User: On this target, Trp10 stands out: a large aromatic residue in a helix, surrounded by many acidic residues. What faces it in the starting antibody?

Model: The target is the HalOD1 output domain-containing protein from Halorussus, possibly just one domain of it. In the starting model, Ile32 and Gln33 of VL CDR-L1 pack against Trp10. VH works mostly beside the target's Asp41, Glu42 and Ala45. All of this, poses and effects alike, comes from a structure prediction model; nobody has measured binding.

User: These are the sequences, with residues numbered sequentially along each chain.
Target: METYLEGASWTVVERVAAAEGVEPTELTPPLGTVLDPEALDELVASLPDSTDPAVTFDYAGYEVAVAADGSVSVTPRDS
Starting VH and VL: VH: EVQLVQSGPEVKKPGASIKVSCRASGYTFTKYSMTWVRQAPGQGLEWMGWISVKSGESNSAQKFQGRVTMTTDTSTSTAYMEVRSLRSDDTAVYYCARGAPFGSPGPTARYWGQGTLVTVSS VL: DIVMTQSPLSLPVTLGQPASISCRSSRGLPEIQGFHFLNWFQQRPGQSPRRLIHNISIRNSGVPDRFSGSGSRTDFTLKISRVEAEDVGVYYCMQGYEEPHTFGQGTKVEIK

This is the structural model for those sequences.
């Protein structure tokens, strides 16, 4: 049932929601307003596995880094 | 450059089985699912099911359970779909379509094979 | 199963004029964090289907901007702002939210 909830884009939602203290479905803004979730997942899938960051972007007050192996780090932005 | 090349057309008798192949190139085969869809002559599209290449997990629509087996061979980057106990109403063009990356929301069928016509007649 | 219902099923259109295709789902399709589960496909005569639009409104690479998608929950629309001869074919909506994934019946677009 939850297999579509394991990709890189969904992992981003989970990690940012956890940092915000909310459920993933309640996180605002929706990730889809920042980028195309399919495009992110396709990019990650196109690369050789690596723990080095492949993509970084700002989302919901955080700097998000996604590695080619699908791992995600989330860091609050200090403005 | 994503390509899905399917096996050629087949004519089968009722009760036989058919195994359609779908050879993938232009992407990392093990990072995506494969979806199977069929289209009876003059009719619309009917989703049959999907298989995750990475895990081997698969699911098919209820009407096909028990008769359809989906497999992959990573050494040749090829997906297979077998329909057993063929009936005349299984006559259709069978398509493979590349699904979502493993773990992504929903298979999306972005790239399609050319189709394989399977004709079941007595 | 979620039933997808398209209208019209046959759509003759004059070249250069707009076309609009409706798709309705029997149950609401959720938006989950920008993941929408409604896709549009085009099948030209004698060809395999190709995906035109995913997530309700996002055009695939190489799809002309005269195609647009909109809608939410149960009501979705594909529009062609100015129909060209190459747009002849059958168009399908598809939901990918709940298995079995299901297609609409198809809308045949042809030039009159």
């Amino acid at each position: 049932m939850e297999t579509y909830l394991e990709g890189a884009s969904w992992t981003v939602v989970e990690r940012v929601a956890a940092a915000e203290g909310v459920e993933p479905t309640e996180l605002t803004p929706p990730l889809g307003t920042v980028l195309d979730p399919e495009a992110l997942d396709e990019l990650v899938a196109s690369l050789p596995d690596s723990t080095d960051p492949a993509v970084t972007f700002d989302y919901a007050g955080y700097e998000v880094a996604v590695a080619a192996d699908g791992s995600v780090s989330v860091t609050p932005r200090d403005s | 450059e994503v390509q899905l090349v399917q096996s050629g057309p087949e004519v089968k008798k009722p009760g036989a089985s058919i195994k359609v192949s779908c050879r993938a190139s232009g992407y990392t085969f093990t990072k995506y699912s494969m979806t199977w869809v069929r289209q009876a002559p003059g009719q619309g599209l009917e989703w049959m099911g999907w298989i995750s290449v990475k895990s081997g997990e698969s699911n098919s629509a209820q009407k096909f359970q028990g008769r359809v087996t989906m497999t992959t061979d990573t050494s040749t980057s090829t997906a297979y779909m077998e329909v057993r106990s063929l009936r005349s109403d299984d006559t259709a063009v069978y398509y493979c379509a590349r699904g979502a990356p493993f773990g992504s929301p929903g298979p999306t069928a972005r790239y399609w094979g050319q189709g394989t016509l399977v004709t079941v007649s007595s | 199963d979620i039933v997808m219902t398209q209208s019209p099923l046959s759509l003759p259109v004059t070249l250069g004029q707009p076309a609009s295709i409706s798709c309705r789902s029997s149950r609401g399709l959720p938006e989950i964090q920008g993941f929408h589960f409604l896709n549009w496909f085009q099948q030209r005569p004698g060809q395999s289907p190709r995906r035109l639009i995913h997530n309700i409104s996002i055009r695939n690479s190489g799809v002309p901007d005269r195609f647009s998608g909109s809608g939410s929950r149960t009501d979705f629309t594909l529009k062609i702002s100015r129909v060209e001869a190459e747009d002849v074919g059958v168009y399908y909506c598809m939901q990918g939210y709940e298995e079995p994934h299901t297609f609409g019946q198809g809308t045949k677009v042809e030039i009159k």
That design is the first parent, meaning the best design so far. Take the edit arginine 98 to proline in VH CDR-H3. Arg98 forms a salt bridge with the target's Glu42. What happens?

Model: The predicted effect is neutral, so the parent stays. Pro98 has no steady target contact, and the salt bridge is gone. Nearby, Phe102 of VH now packs on Val44 and Ala45. My inference is that this added nonpolar contact offsets the lost charge pair.

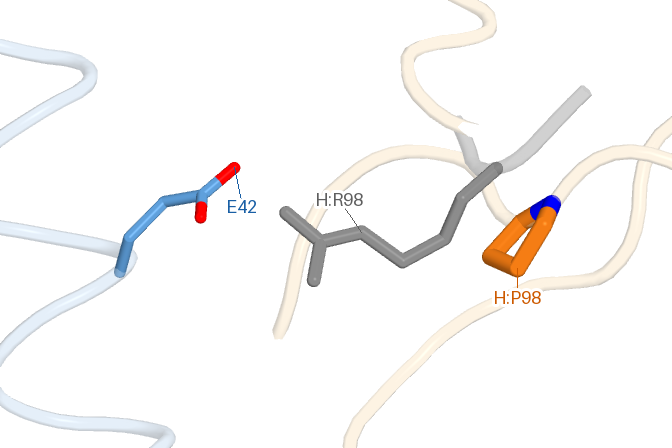
VH arginine 98 to proline near the target's Glu42, with the old side chain in gray, the new one in orange and the target in blue. The close-ups each come from a single predicted structure, whose polar contacts are dashed; the description keeps to bonds found in a majority of the models.

User: Next, tyrosine 97 to phenylalanine in VL CDR-L3, which removes only a hydroxyl group.

Model: This mutant scores level with the parent, which is kept. Tyr97 had no steady target contact, and Phe97 only grazes Met1, Glu2 and Thr3. Since the hydroxyl was making no steady contact, losing it probably costs little.

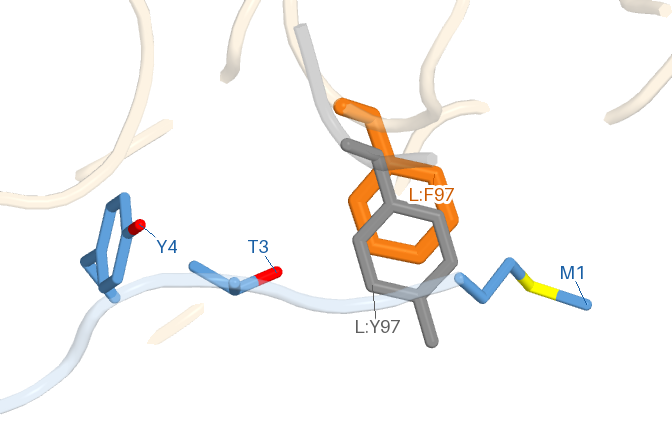
VL tyrosine 97 to phenylalanine, with the target's Met1, Thr3 and Tyr4.

User: In VH CDR-H1, Tyr32 hydrogen-bonds to Glu42 and packs on Glu42 and Ala45. What about tyrosine 32 to leucine?

Model: It is predicted to be neutral, and the parent stands. Leu32 still packs on Ala45 but loses the contacts with Glu42, as expected for a side chain that cannot hydrogen-bond. The pose shifts, and Thr28 and Lys31 of VH pick up hydrogen bonds to the target's backbone. Those may compensate.

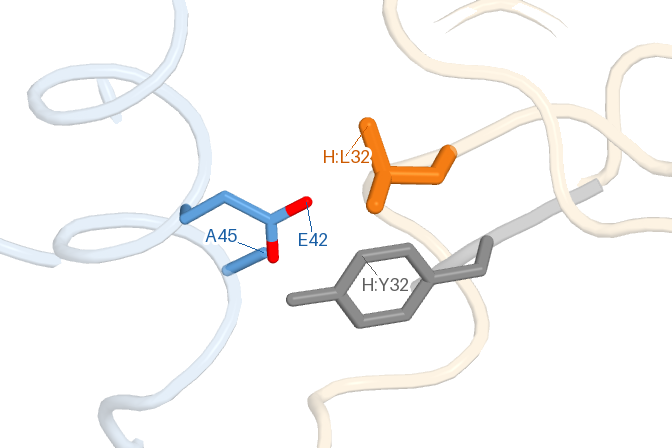
VH tyrosine 32 to leucine, with the target's Glu42 and Ala45.

User: Back to VH position 98, now with arginine 98 to tyrosine.

Model: Again there is no clear change from the parent, which carries on. Tyr98 touches Glu42 only lightly, with no salt bridge. Ser104 of VH gains a backbone-to-backbone hydrogen bond with Glu6, and Pro105 packs on Leu5. The likely reading is that the charge pair at 98 is replaceable here.

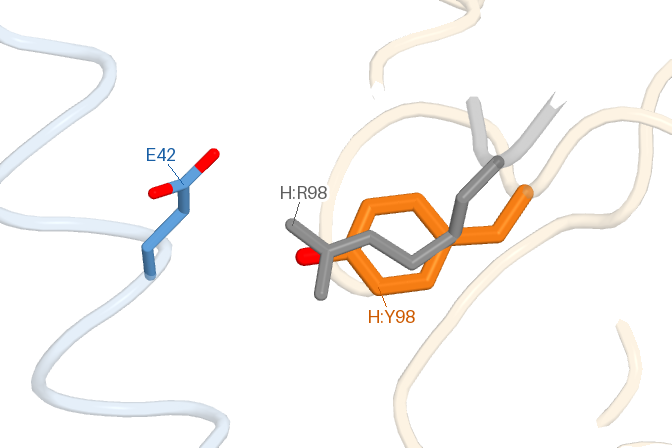
VH arginine 98 to tyrosine, with the target's Glu42.

User: Now a mutant with four edits: in VH, tyrosine 32 to histidine, glutamate 57 to methionine and phenylalanine 102 to aspartate; in VL, glycine 34 to tyrosine.

Model: Together they are predicted to be neutral, and none is carried forward. His32 makes only light contact with Glu42 and Ala45, while Met57 and Asp102 have no steady contact. Tyr34, in CDR-L1, packs on Trp10, but neighboring Gln33 loses several hydrogen bonds to the target. Gains and losses may cancel; the set cannot show what each edit does.

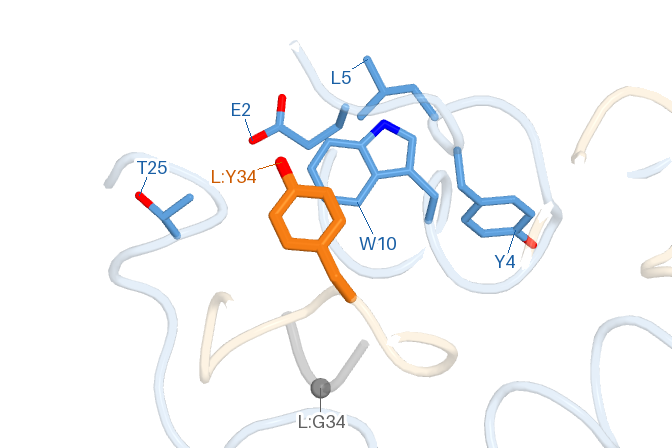
VL glycine 34 to tyrosine, with the old binder laid onto the new pose and the target's Glu2, Tyr4, Leu5, Trp10 and Thr25.

User: Another group of four: in VH CDR-H3, arginine 98 to tyrosine, phenylalanine 102 to glutamine and glycine 103 to glutamate; in VL CDR-L1, glutamine 33 to isoleucine.

Model: This mutant underperforms the parent in silico, and the model finds no reliable placement for it. The parent is retained. Before the edits, Gln33 packs on Trp10, Val13 and Pro30 and hydrogen-bonds to the backbone of Pro24, Leu27 and Leu31. Isoleucine's side chain cannot make those hydrogen bonds, and Glu103 brings negative charge near Glu6. Either could contribute, but the edits are not separated.

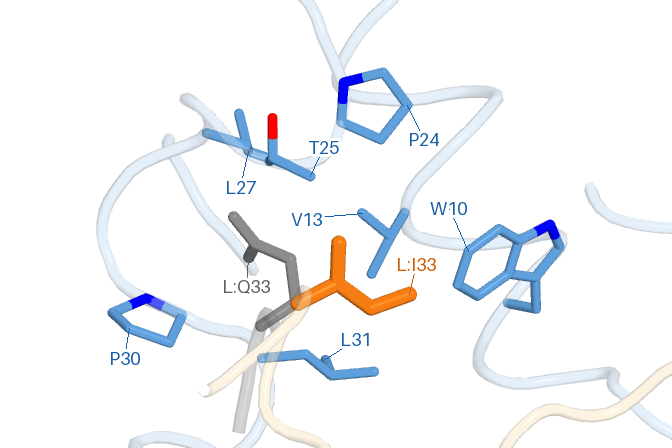
VL glutamine 33 to isoleucine, with the target's Trp10, Val13, Pro24, Thr25, Leu27, Pro30 and Leu31.

User: A smaller step: threonine 28 to serine in VH CDR-H1.

Model: The predicted effect is neutral, and the parent does not change. Both side chains only brush Ala45, and both are small and polar, which probably explains the result. Lys31 of VH also gains a hydrogen bond to Ala45's backbone, with no clear benefit.

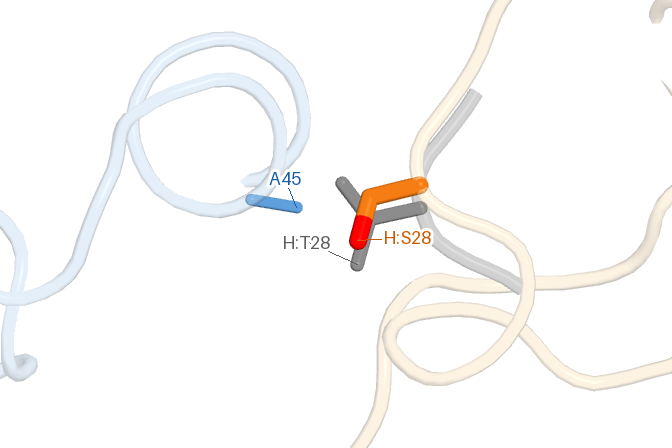
VH threonine 28 to serine, with the target's Ala45.

User: What does arginine 98 to isoleucine do in VH?

Model: It scores about the same as the parent, which remains in place. Ile98 has no steady target contact, so the salt bridge to Glu42 disappears. However, Arg110 of VH now packs on Glu42, and Gln33 of VL hydrogen-bonds to Tyr59. These new contacts may make up for the loss.

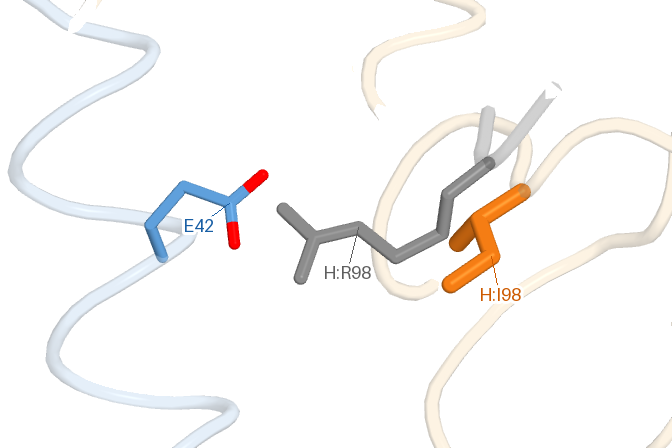
VH arginine 98 to isoleucine, with the target's Glu42.

User: Consider lysine 31 to tryptophan and proline 105 to isoleucine in VH, together with histidine 54 to lysine and tyrosine 97 to tryptophan in VL.

Model: The combination is predicted to be deleterious, with no dependable pose, so the parent stays. Lys31 had packed on Ala45, hydrogen-bonded to Leu47's backbone and paired with Asp49. Tryptophan has no positive charge to keep that salt bridge, a plausible part of the problem. The other three edits may matter too.

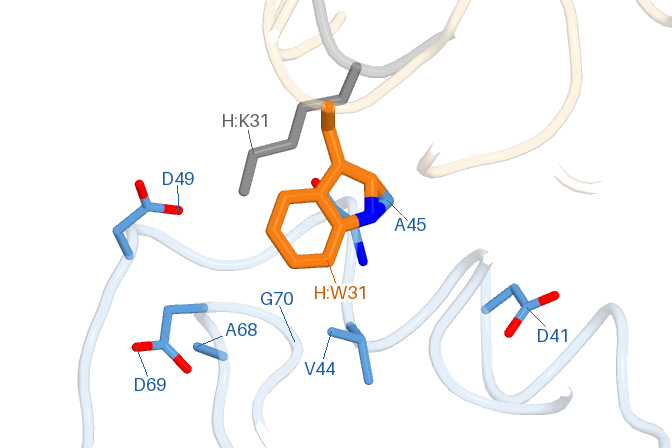
VH lysine 31 to tryptophan, with the target's Asp41, Val44, Ala45, Asp49, Ala68, Asp69 and Gly70.

User: His54, in the VL framework, hydrogen-bonds to Asp36 and packs on Glu38. What does histidine 54 to phenylalanine do on its own?

Model: It is expected to hurt: the mutant scores below the parent, and the model cannot place it with confidence. The parent is kept. Phenylalanine's side chain cannot hydrogen-bond to Asp36, and an oily ring probably suits this acidic patch poorly.

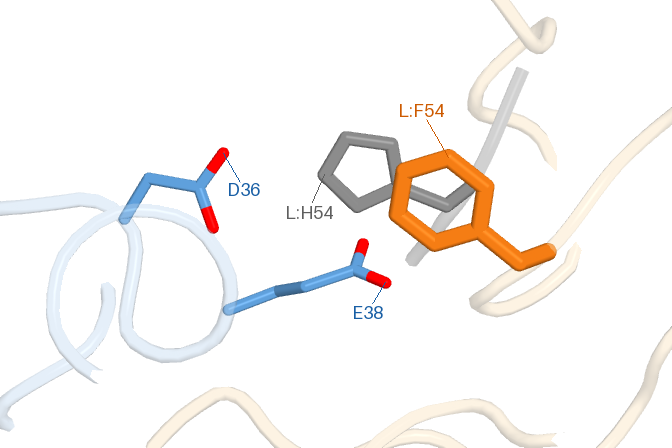
VL histidine 54 to phenylalanine, with the target's Asp36 and Glu38.

User: Now glycine 96 to valine in VL CDR-L3. Gly96 has no steady contact with the target.

Model: This mutant outperforms the parent in silico by a large margin, so Val96 is carried forward. Oddly, Val96 has no steady target contact either. Elsewhere in VL, Ile32 packs on Leu5 and Phe37 on Thr3, while Gly103 of VH loses a backbone hydrogen bond with Gly7. Valine may stiffen the loop, since glycine is more flexible, but the contacts do not explain so large a gain.

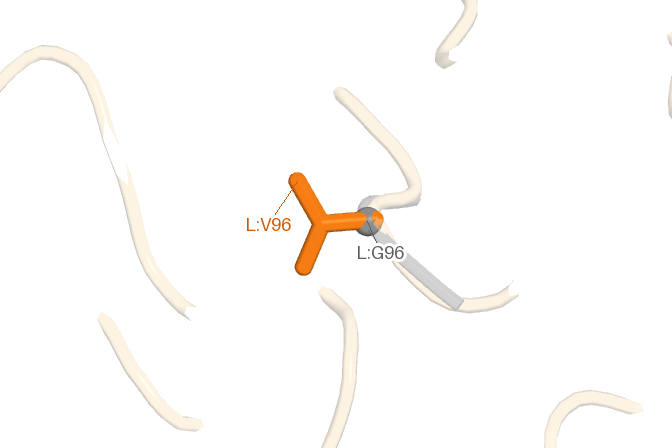
VL glycine 96 to valine, with no target residue close enough to be drawn.

User: With Val96 in the parent, take four edits: glycine 103 to asparagine in VH, and histidine 54 to aspartate, tyrosine 97 to glutamate and glutamate 98 to tyrosine in VL.

Model: The predicted effect is negative, and the parent holds. Tyr98 does pack on Met1, and Lys31 and Ser52 of VH gain hydrogen bonds. But Asp54 puts a negative charge close to Glu38, and the VH salt bridges from Arg98 and Arg110 to Glu42 are lost. Charge repulsion at 54 is a likely contributor, though not an isolated one.

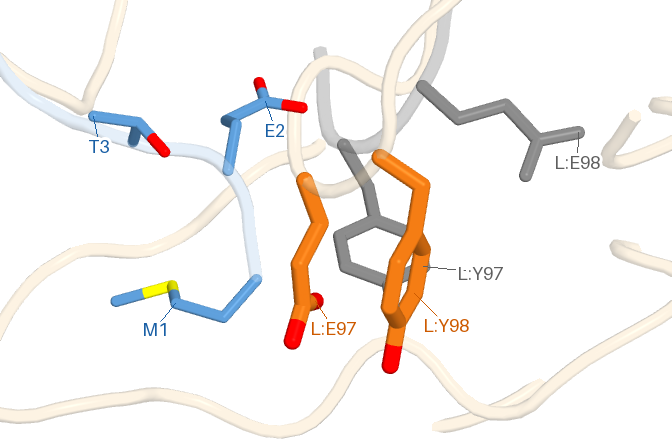
VL tyrosine 97 to glutamate and glutamate 98 to tyrosine, with the target's Met1, Glu2 and Thr3.

User: In VH CDR-H3, what about proline 105 to serine? Pro105 has no steady contact in the current parent.

Model: It is predicted to be beneficial, a plain gain, and Ser105 joins the parent. Serine itself only skims Tyr4 and Glu6. Around it, Phe102 packs on Val44 and Gly70, and Ser104 hydrogen-bonds to Glu6, while Phe37 of VL stops packing on Thr3. Serine is less rigid than proline, which may let the loop settle better.

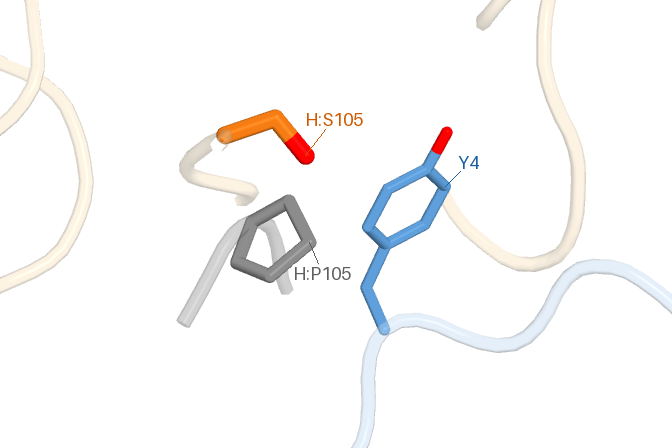
VH proline 105 to serine, with the target's Tyr4.

User: Then glutamate 98 to glutamine in VL CDR-L3, which removes a negative charge.

Model: Alone, this edit is predicted to be neutral, and it is not adopted. Gln98 lightly touches Met1 and Glu2, where Glu98 had no steady contact. Such weak contact probably adds little.

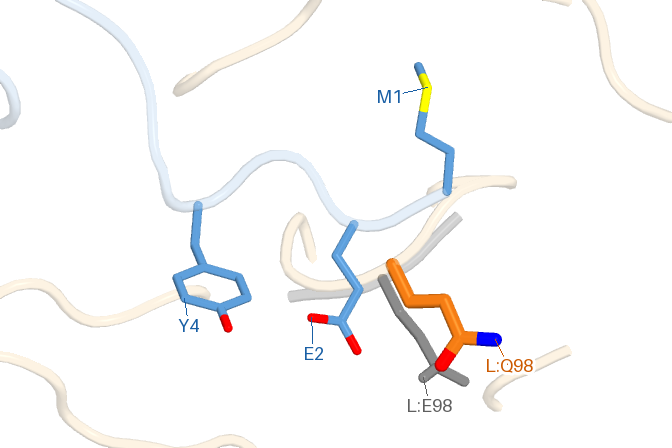
VL glutamate 98 to glutamine, with the target's Met1, Glu2 and Tyr4.

User: The same edit now comes with three others: serine 104 to arginine and threonine 108 to arginine in VH, and isoleucine 56 to leucine and glutamate 98 to glutamine in VL.

Model: The mutant scores plainly above the parent, and all four edits are carried forward. Arg104 packs on Tyr4 and forms a salt bridge with Glu6, replacing serine's hydrogen bonds. Arg108 loses the packing Thr108 had on Glu38, Leu56 has no steady contact, and Gln98 touches only lightly. The new charge pair at 104 is a reasonable candidate for the gain, but the credit belongs to the set.

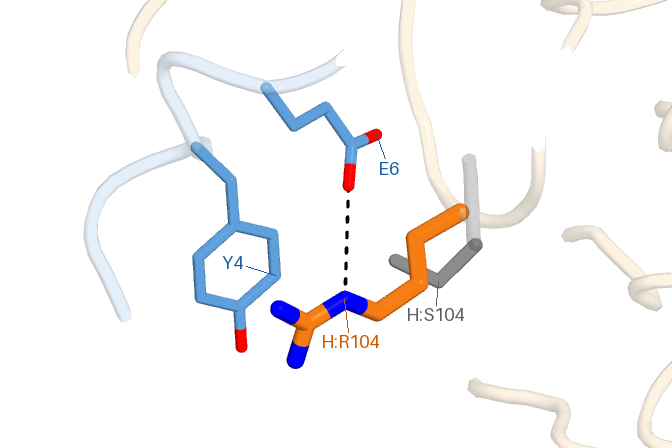
VH serine 104 to arginine, with the target's Tyr4 and Glu6.

User: What does alanine 100 to serine do in VH CDR-H3?

Model: No change is predicted, and the parent stays as it is. Neither residue has a steady target contact, so a small polar group here probably has little to act on.

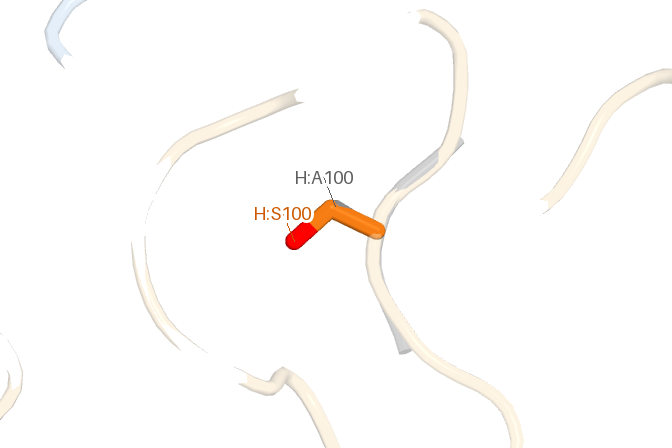
VH alanine 100 to serine, with no target residue close enough to be drawn.

User: Combine that with arginine 104 to serine and arginine 108 to glycine in VH, and glutamine 98 to glutamate in VL.

Model: The predicted effect is neutral, and the parent is kept. Ser104 only grazes Glu6, so the salt bridge and the packing on Tyr4 are lost, as are hydrogen bonds from Ser105 of VH and Tyr97 of VL. The contacts do not explain why the score holds. The result does weaken any claim that Arg104 is essential.

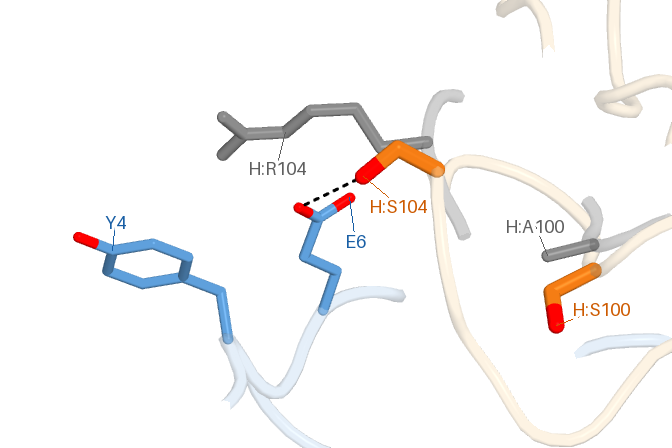
VH arginine 104 to serine and alanine 100 to serine, with the target's Tyr4 and Glu6.

User: Which design ends up best?

Model: The last parent, which scores far above the start and has a confident predicted interface. It carries serine 105, arginine 104 and arginine 108 in VH, and valine 96, leucine 56 and glutamine 98 in VL.
Final VH and VL: VH: EVQLVQSGPEVKKPGASIKVSCRASGYTFTKYSMTWVRQAPGQGLEWMGWISVKSGESNSAQKFQGRVTMTTDTSTSTAYMEVRSLRSDDTAVYYCARGAPFGRSGPRARYWGQGTLVTVSS VL: DIVMTQSPLSLPVTLGQPASISCRSSRGLPEIQGFHFLNWFQQRPGQSPRRLIHNLSIRNSGVPDRFSGSGSRTDFTLKISRVEAEDVGVYYCMQVYQEPHTFGQGTKVEIK

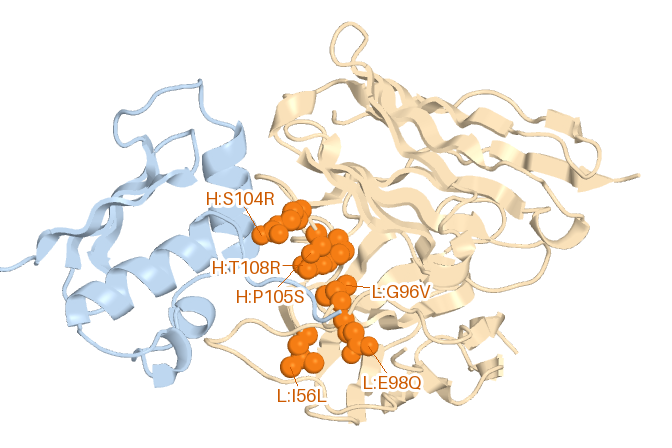
The whole final complex, with the target in pale blue, the binder in pale orange and the side chains that differ from the start as orange spheres.

User: So what does this target want from a binder?

Model: The predictions favor polar or positive side chains against its acidic surface, and nonpolar ones around Trp10.

In VL, keep His54 beside Asp36 and Glu38: phenylalanine alone hurts, and lysine and aspartate appear only in losing sets. Gln33 combines packing near Trp10 with hydrogen bonds to the backbone; isoleucine there was tried only in a failed group. Ile32 and Phe35 supply nonpolar contact. Valine at 96 brings the largest gain, for reasons the contacts leave open.

In VH, Lys31 suits Ala45 and Asp49, and its one replacement, tryptophan, sits in a failed set. Serine is favored over proline at 105. Arg104 can pair with Glu6, but its own value is unproven. Position 98 is tolerant: proline, tyrosine and isoleucine each score level with arginine. Tyr32 also accepts leucine.

Avoid adding negative charge near Glu38, and be wary of it near Glu6. Be cautious too about replacing Gly103 of VH, since glutamate and asparagine there appear only in losing combinations.